# Replacements in a minibinder against a DUF465 domain-containing protein

The target is a DUF465 domain-containing protein from a Nitrospirota bacterium.

Target sequence: MNIDDDPELINYVRGVDEEYRKIERLHHKLDEYLKKMEGRYLTPDEEVQKKNMQKDKLIKKDRMMQILRDYKVKMKSE

Starting binder: SFGNLSEEELRNLRDGAKDLAEFGYEEEIKEFYRFLVKIAREAAKAGNTTQYRKVKRIIKAFAAGVARRAEEEAEALQ

Computed backbone of the complex, before any changes:
């Protein structure tokens, strides 16, 4: 299911669901950190941190998508 | 159709707007502003003057909060 094509759903959930906003904010922070790592030399510890942040970013995105799917099902039943 | 939101949904939107003004990313803020304007229009079309007035107040508070935050961030960069 492609929820990225439903901006009204996203903005509704962004407005009414505090958990969604918290996760979205963390996802953005991870994205900012990962962008700062692009194009520079990373130490071995920083390479591990990068991989962990990439994994966490995917987990956060999956959770956001699940929340959106739950709202879409609830609203569709009306 | 967002022209007849519940009182709970309107309270959640007010609280969400406040949170987004303080902590939201620029793209989220732009999308949410357009969404609030849409909700106000749908309330007007539905004859729901109570919701129209409440959402208009939310929009004003949201815009003021975003502007205040932008001024504070600009001052912090000096």

All structures and binding outcomes here are computed predictions, and none comes from an experiment.

## Contacts along the binder's first two helices

The first variant changes the starting binder from L to E at position 13, E to Q at position 28 and K to R at position 38. It is predicted to diminish binding greatly, and the complex cannot be modelled reliably. Binder L13 originally rests against target G15 and V16, so placing a charge on that nonpolar patch is a plausible cause, though the other replacements may contribute. The starting binder remains the template, the best design so far, on which the next variant is built.

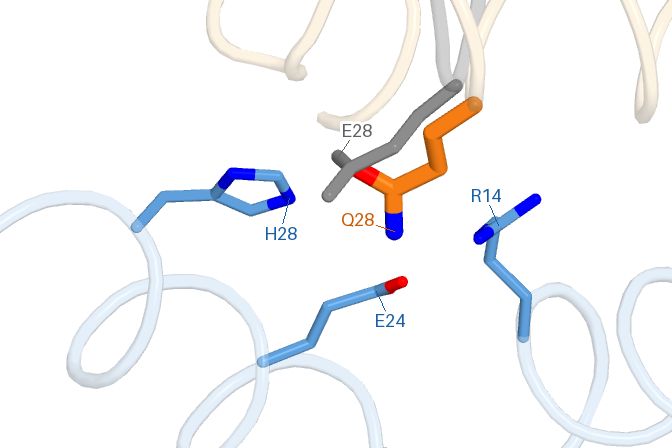
E to Q at position 28, overlaid on the earlier pose, with the old side chain gray, the new one orange and target R14, E24 and H28 blue. In every panel, a dashed line is a polar contact in that particular model; some don't hold up in repeat predictions, and the text doesn't count them.

The next variant combines D to F at position 19, L to P at position 20, Y to Q at position 25 and F to I at position 35. Predicted binding diminishes sharply, with no dependable placement on the target. Phenylalanine cannot make the salt bridges that binder D19 forms with target R21 and R25, and proline probably distorts the binder's first helix. The aromatic ring lying against target N11 and Y12 also goes.

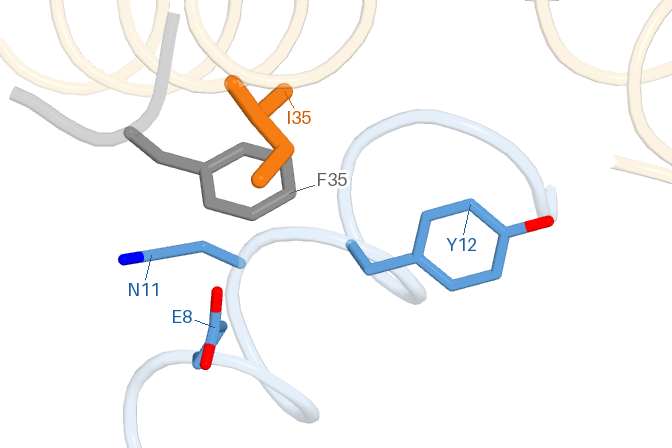
F to I at position 35, beside target E8, N11 and Y12.

Replacing I with K at position 29, E to K at position 42 and R to Q at position 69 is predicted to boost binding. None of the original residues touches the target consistently, but binder K42 now forms a salt bridge with target E8. Reversing a charge near that acid may help, although it cannot be credited separately from the other replacements. All three carry forward in the new template.

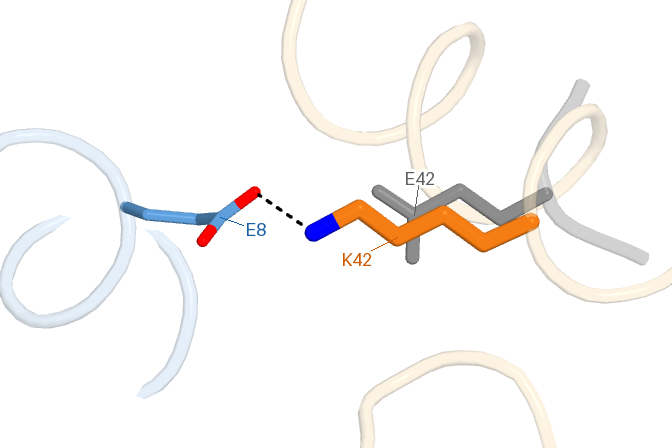
E to K at position 42, with target E8.

## Around target N11, Y12 and V16

Together, F to W at position 2, E to M at position 31 and F to I at position 32 are predicted to diminish binding severely. Binder W2 reaches further, to target L9, but M31 trades a salt bridge with target R14 for packing, and I32 lacks the backbone hydrogen bond to target N11. The binder shifts, breaking its E9 hydrogen bond to target Y12 and bringing its own E8 and E9 near the similarly charged target E78. The added packing apparently cannot compensate.

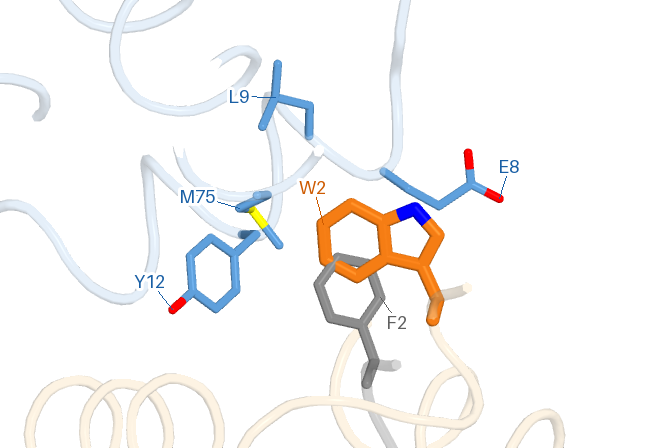
F to W at position 2, among target E8, L9, Y12 and M75.

With L to V at position 5, E to Y at position 9 and K to N at position 38, modelled binding diminishes greatly. Binder Y9 lies against target G15 and V16, giving up the hydrogen bond and packing that E9 has with target Y12. Binder N38 loses the salt bridge to target E8, and binder F2 comes away from target E8 and M75. A loosened hold on this end of the site is a reasonable explanation.

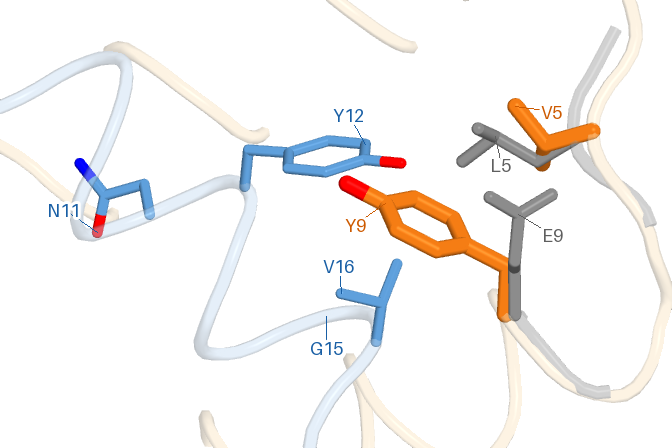
E to Y at position 9 and L to V at position 5, with the old binder overlaid on the new pose near target N11, Y12, G15 and V16.

Another variant carries E to D at position 7, N to K at position 12, E to S at position 31 and I to V at position 39. The combination is predicted to boost binding and becomes the template. Binder S31 exchanges the salt bridge with target R14 for a hydrogen bond to target N11, a suitable partner for a small hydroxyl side chain. Binder K12 retains the packing against target V16, while F23 gains a backbone hydrogen bond to target R25. Binder D7 and V39 make no lasting contact. The new hydrogen bonds may explain the gain, but no replacement is tested alone.

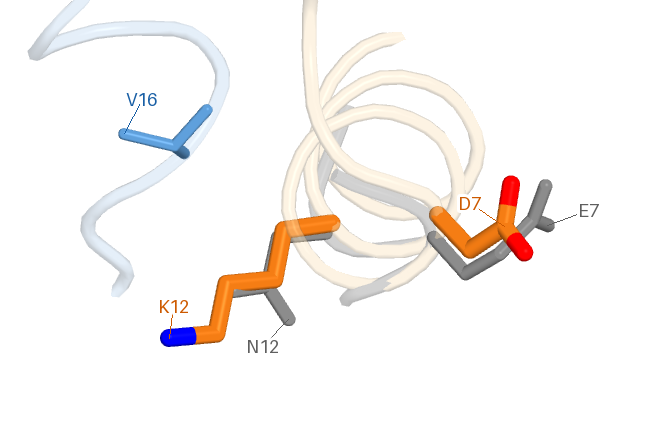
N to K at position 12 and E to D at position 7, with target V16.

## Around target E8

A variant with F to L at position 2, L to F at position 5, L to H at position 20 and K to Y at position 38 is expected to diminish binding. Binder L2 no longer reaches target Y12 or M75, although F5 now leans on that tyrosine. Binder H20 loses touch with target R21, and the salt bridges from positions 38 and 42 to target E8 disappear. The cost may be spread across these losses.

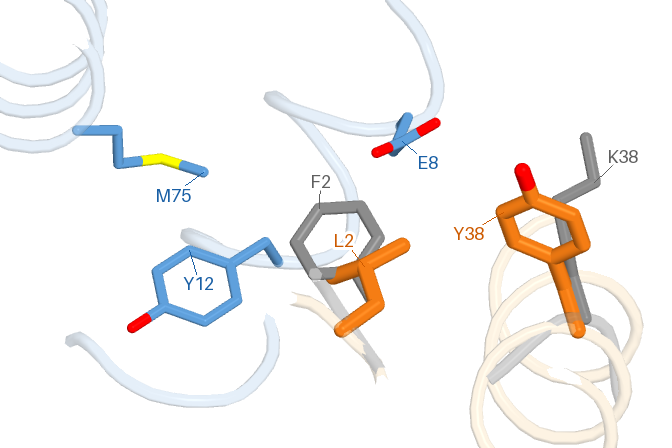
F to L at position 2 and K to Y at position 38, near target E8, Y12 and M75.

Changing D to E at position 15, K to L at position 38 and A to R at position 67 leaves predicted binding about level, so the template stays. Positions 15 and 67 have no persistent target contact before or after. Binder L38 still lies against target E8 but cannot form a salt bridge, which suggests that a charge at position 38 is dispensable in this template.

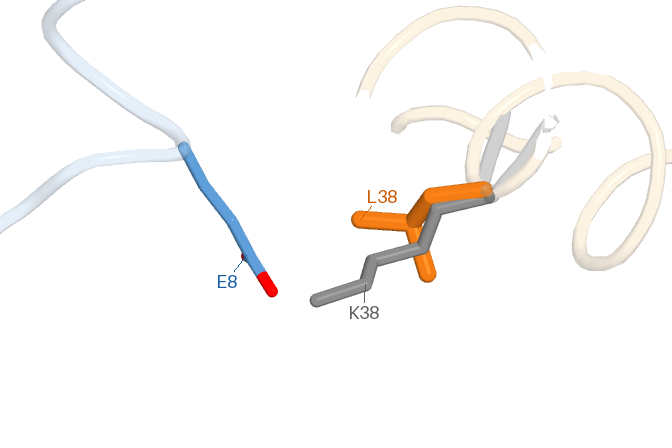
K to L at position 38, beside target E8.

Next come F to H at position 2, L to I at position 13, L to F at position 20 and K to I at position 38. Computed binding is essentially unchanged, and the template is kept. Binder H2 holds a ring against target Y12 and adds a hydrogen bond to target E8, which I38 no longer touches steadily. Binder I13 still covers target G15 and V16, and F20 keeps target R14 while F23 picks up target R21. Side chains of similar shape or character seem tolerable here, though gains could be masking losses.

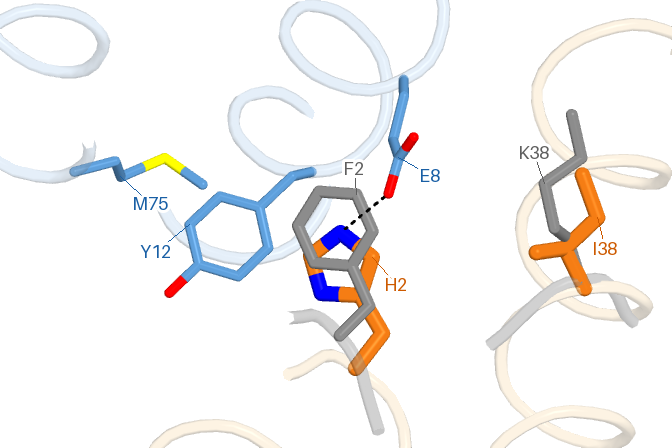
F to H at position 2 and K to I at position 38, with target E8, Y12 and M75.

The combination of E to K at position 9, L to I at position 13 and F to V at position 35 is predicted to diminish binding drastically. No trustworthy bound arrangement emerges. Since I13 is tolerated in the preceding variant, suspicion falls on the other replacements. Lysine reverses the charge of binder E9, the hydrogen-bond partner of target Y12, and valine is probably too small to cover target E8, N11 and Y12 as binder F35 does.

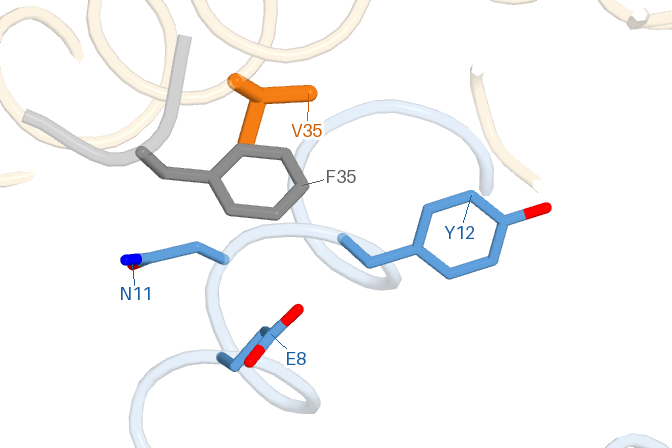
F to V at position 35, facing target E8, N11 and Y12.

Making F to L at position 2, E to D at position 9, D to E at position 19 and F to M at position 35 greatly diminishes predicted binding. Binder L2 and E19 keep their predecessors' partners. The shorter D9, however, only grazes target Y12 and loses the hydrogen bond, and M35 no longer meets target E8. Packing against target E24, R25 and E32 also thins. Position 9 keeps its charge, so reach may matter there too.

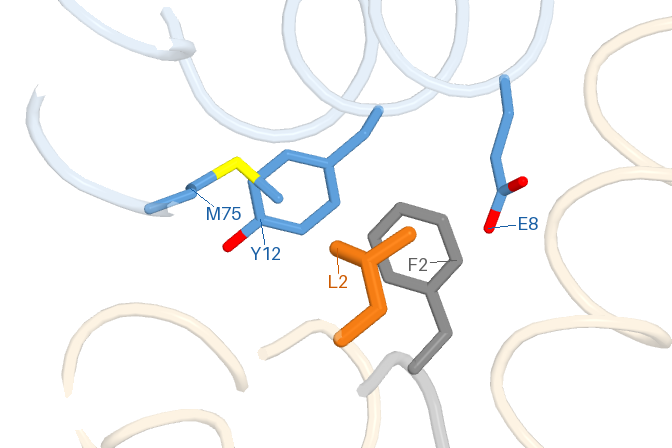
F to L at position 2, among target E8, Y12 and M75.

## From target R21 to H28, and the rest of the site

The following variant makes G to S at position 24, E to I at position 28, K to L at position 38 and Q to V at position 51. Binding is predicted to diminish steeply, and the binder finds no convincing position. Its L38 is tolerated elsewhere, and Q51 has no regular contact to lose. Likelier causes are removing the hydrogen bond from binder E28 to target H28, or straining a loop that may depend on glycine's flexibility.

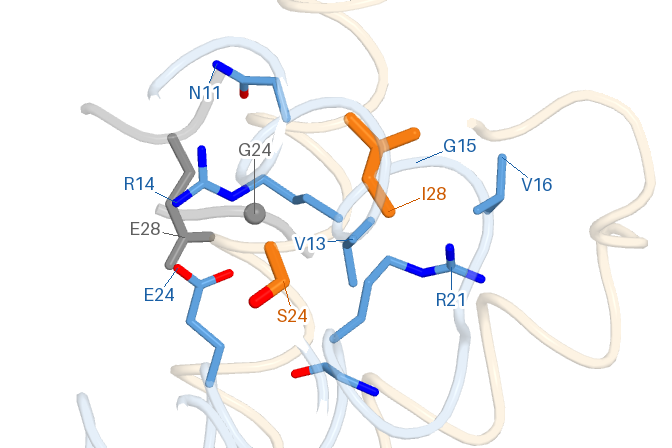
E to I at position 28 and G to S at position 24, overlaid on the earlier pose near target residues including R14, Y20, R21 and E24.

With E to Q at position 22, K to L at position 38 and A to R at position 67, expected binding holds roughly steady, and the template stands. Positions 22 and 67 remain without stable contacts. Binder L38 touches target E8, but now neither it nor K42 forms a salt bridge there. That cautions against attributing the earlier gain to the K42 bridge alone.

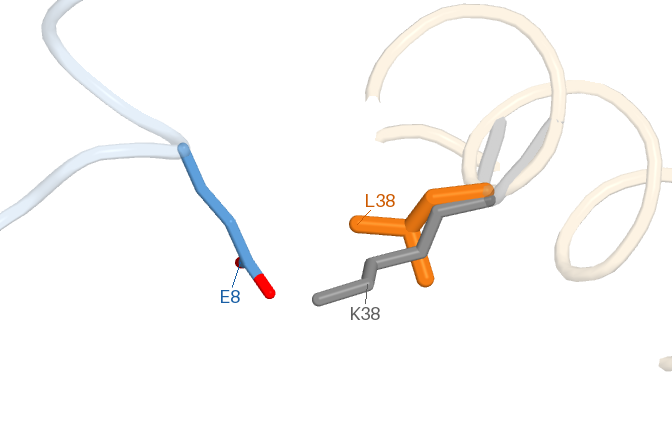
K to L at position 38, shown with target E8.

A variant bearing L to W at position 5, E to Q at position 9, D to L at position 19 and K to N at position 38 is predicted to diminish binding heavily. Binder Q9 preserves the hydrogen bond to target Y12, and W5 adds packing against target Y12 and V16. Binder L19, though, merely brushes target R21 and R25, where aspartate forms salt bridges. Since position 38 can lose its charge with little effect, the missing acid at position 19 is the leading suspect.

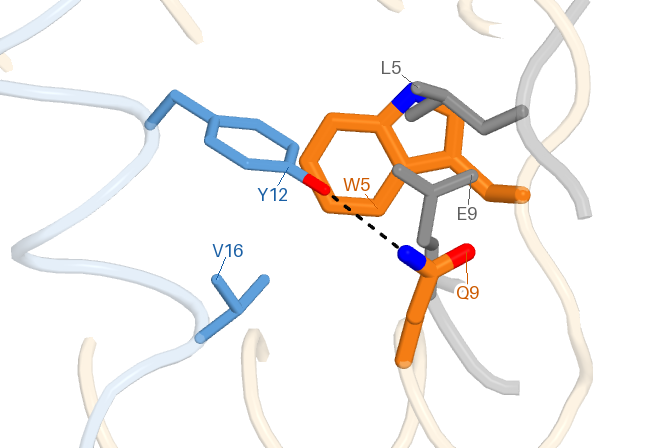
E to Q at position 9 and L to W at position 5, beside target Y12 and V16.

After D to R at position 19, L to E at position 20, F to W at position 23 and E to H at position 28, modelled binding diminishes. Binder R19 puts a positive charge by the target's arginines and forfeits the salt bridges, while E20 sits near the likewise negative target E24. Binder W23 scarcely reaches target R25, and the new histidine lacks the hydrogen bond to target H28. Mismatched charges probably account for part of the decline.

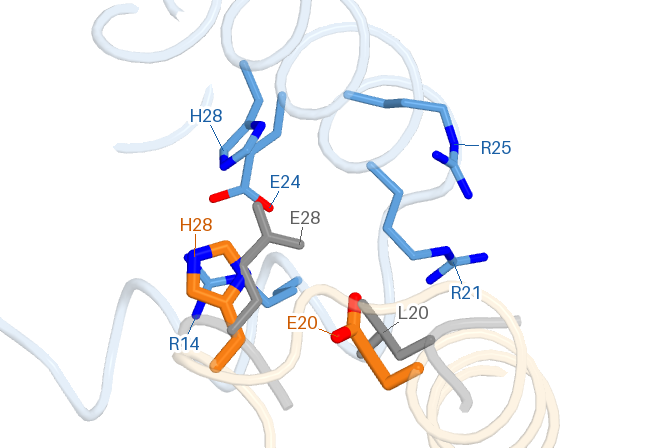
E to H at position 28 and L to E at position 20, with target R14, R21, E24, R25 and H28.

Combining L to S at position 5, E to F at position 9, D to A at position 19 and F to N at position 32 is predicted to diminish binding profoundly. The modelled complex is too uncertain to read. Judging from the template, the binder gives up its hydrogen bond to target Y12, its salt bridges to target R21 and R25, and the ring covering target N11 and G15. Any of these could matter.

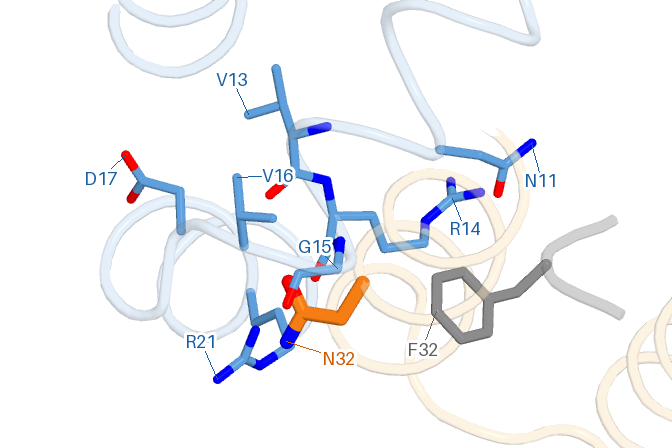
F to N at position 32, overlaid on the earlier pose near target residues including N11, R14, G15 and V16.

## The whole interface

The best design overall carries E to D at position 7, N to K at position 12, I to K at position 29, E to S at position 31, I to V at position 39, E to K at position 42 and R to Q at position 69. Together these are predicted to boost binding over the start, with a confidently modelled interface.

Final binder: SFGNLSDEELRKLRDGAKDLAEFGYEEEKKSFYRFLVKVARKAAKAGNTTQYRKVKRIIKAFAAGVARQAEEEAEALQ

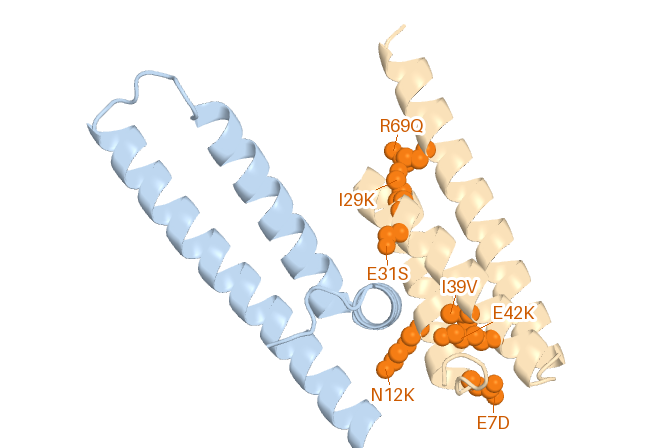
The final complex, with the target pale blue, the binder pale orange and side chains that differ from the start as orange spheres.

The predictions favor a nonpolar centre: leucine or isoleucine at binder position 13 over target G15 and V16, and phenylalanines at positions 32 and 35 along target N11, Y12 and G15. Around it they favor well-placed acids, with binder E9 meeting target Y12, D19 pairing with target R21 and R25, and E28 reaching target H28. Every variant that alters one of these acids or phenylalanines has diminished predicted binding, though always alongside other replacements.

A ring at position 2 and a hydrophobic side chain at position 20 appear suitable, binder S31 and K42 accompany predicted gains, and position 38 can do without its charge. The predictions argue against putting charge into the nonpolar centre, shrinking its aromatic side chains, shortening or neutralizing the key acids, placing like charges by target R21 or E24, and introducing proline into a contacting helix.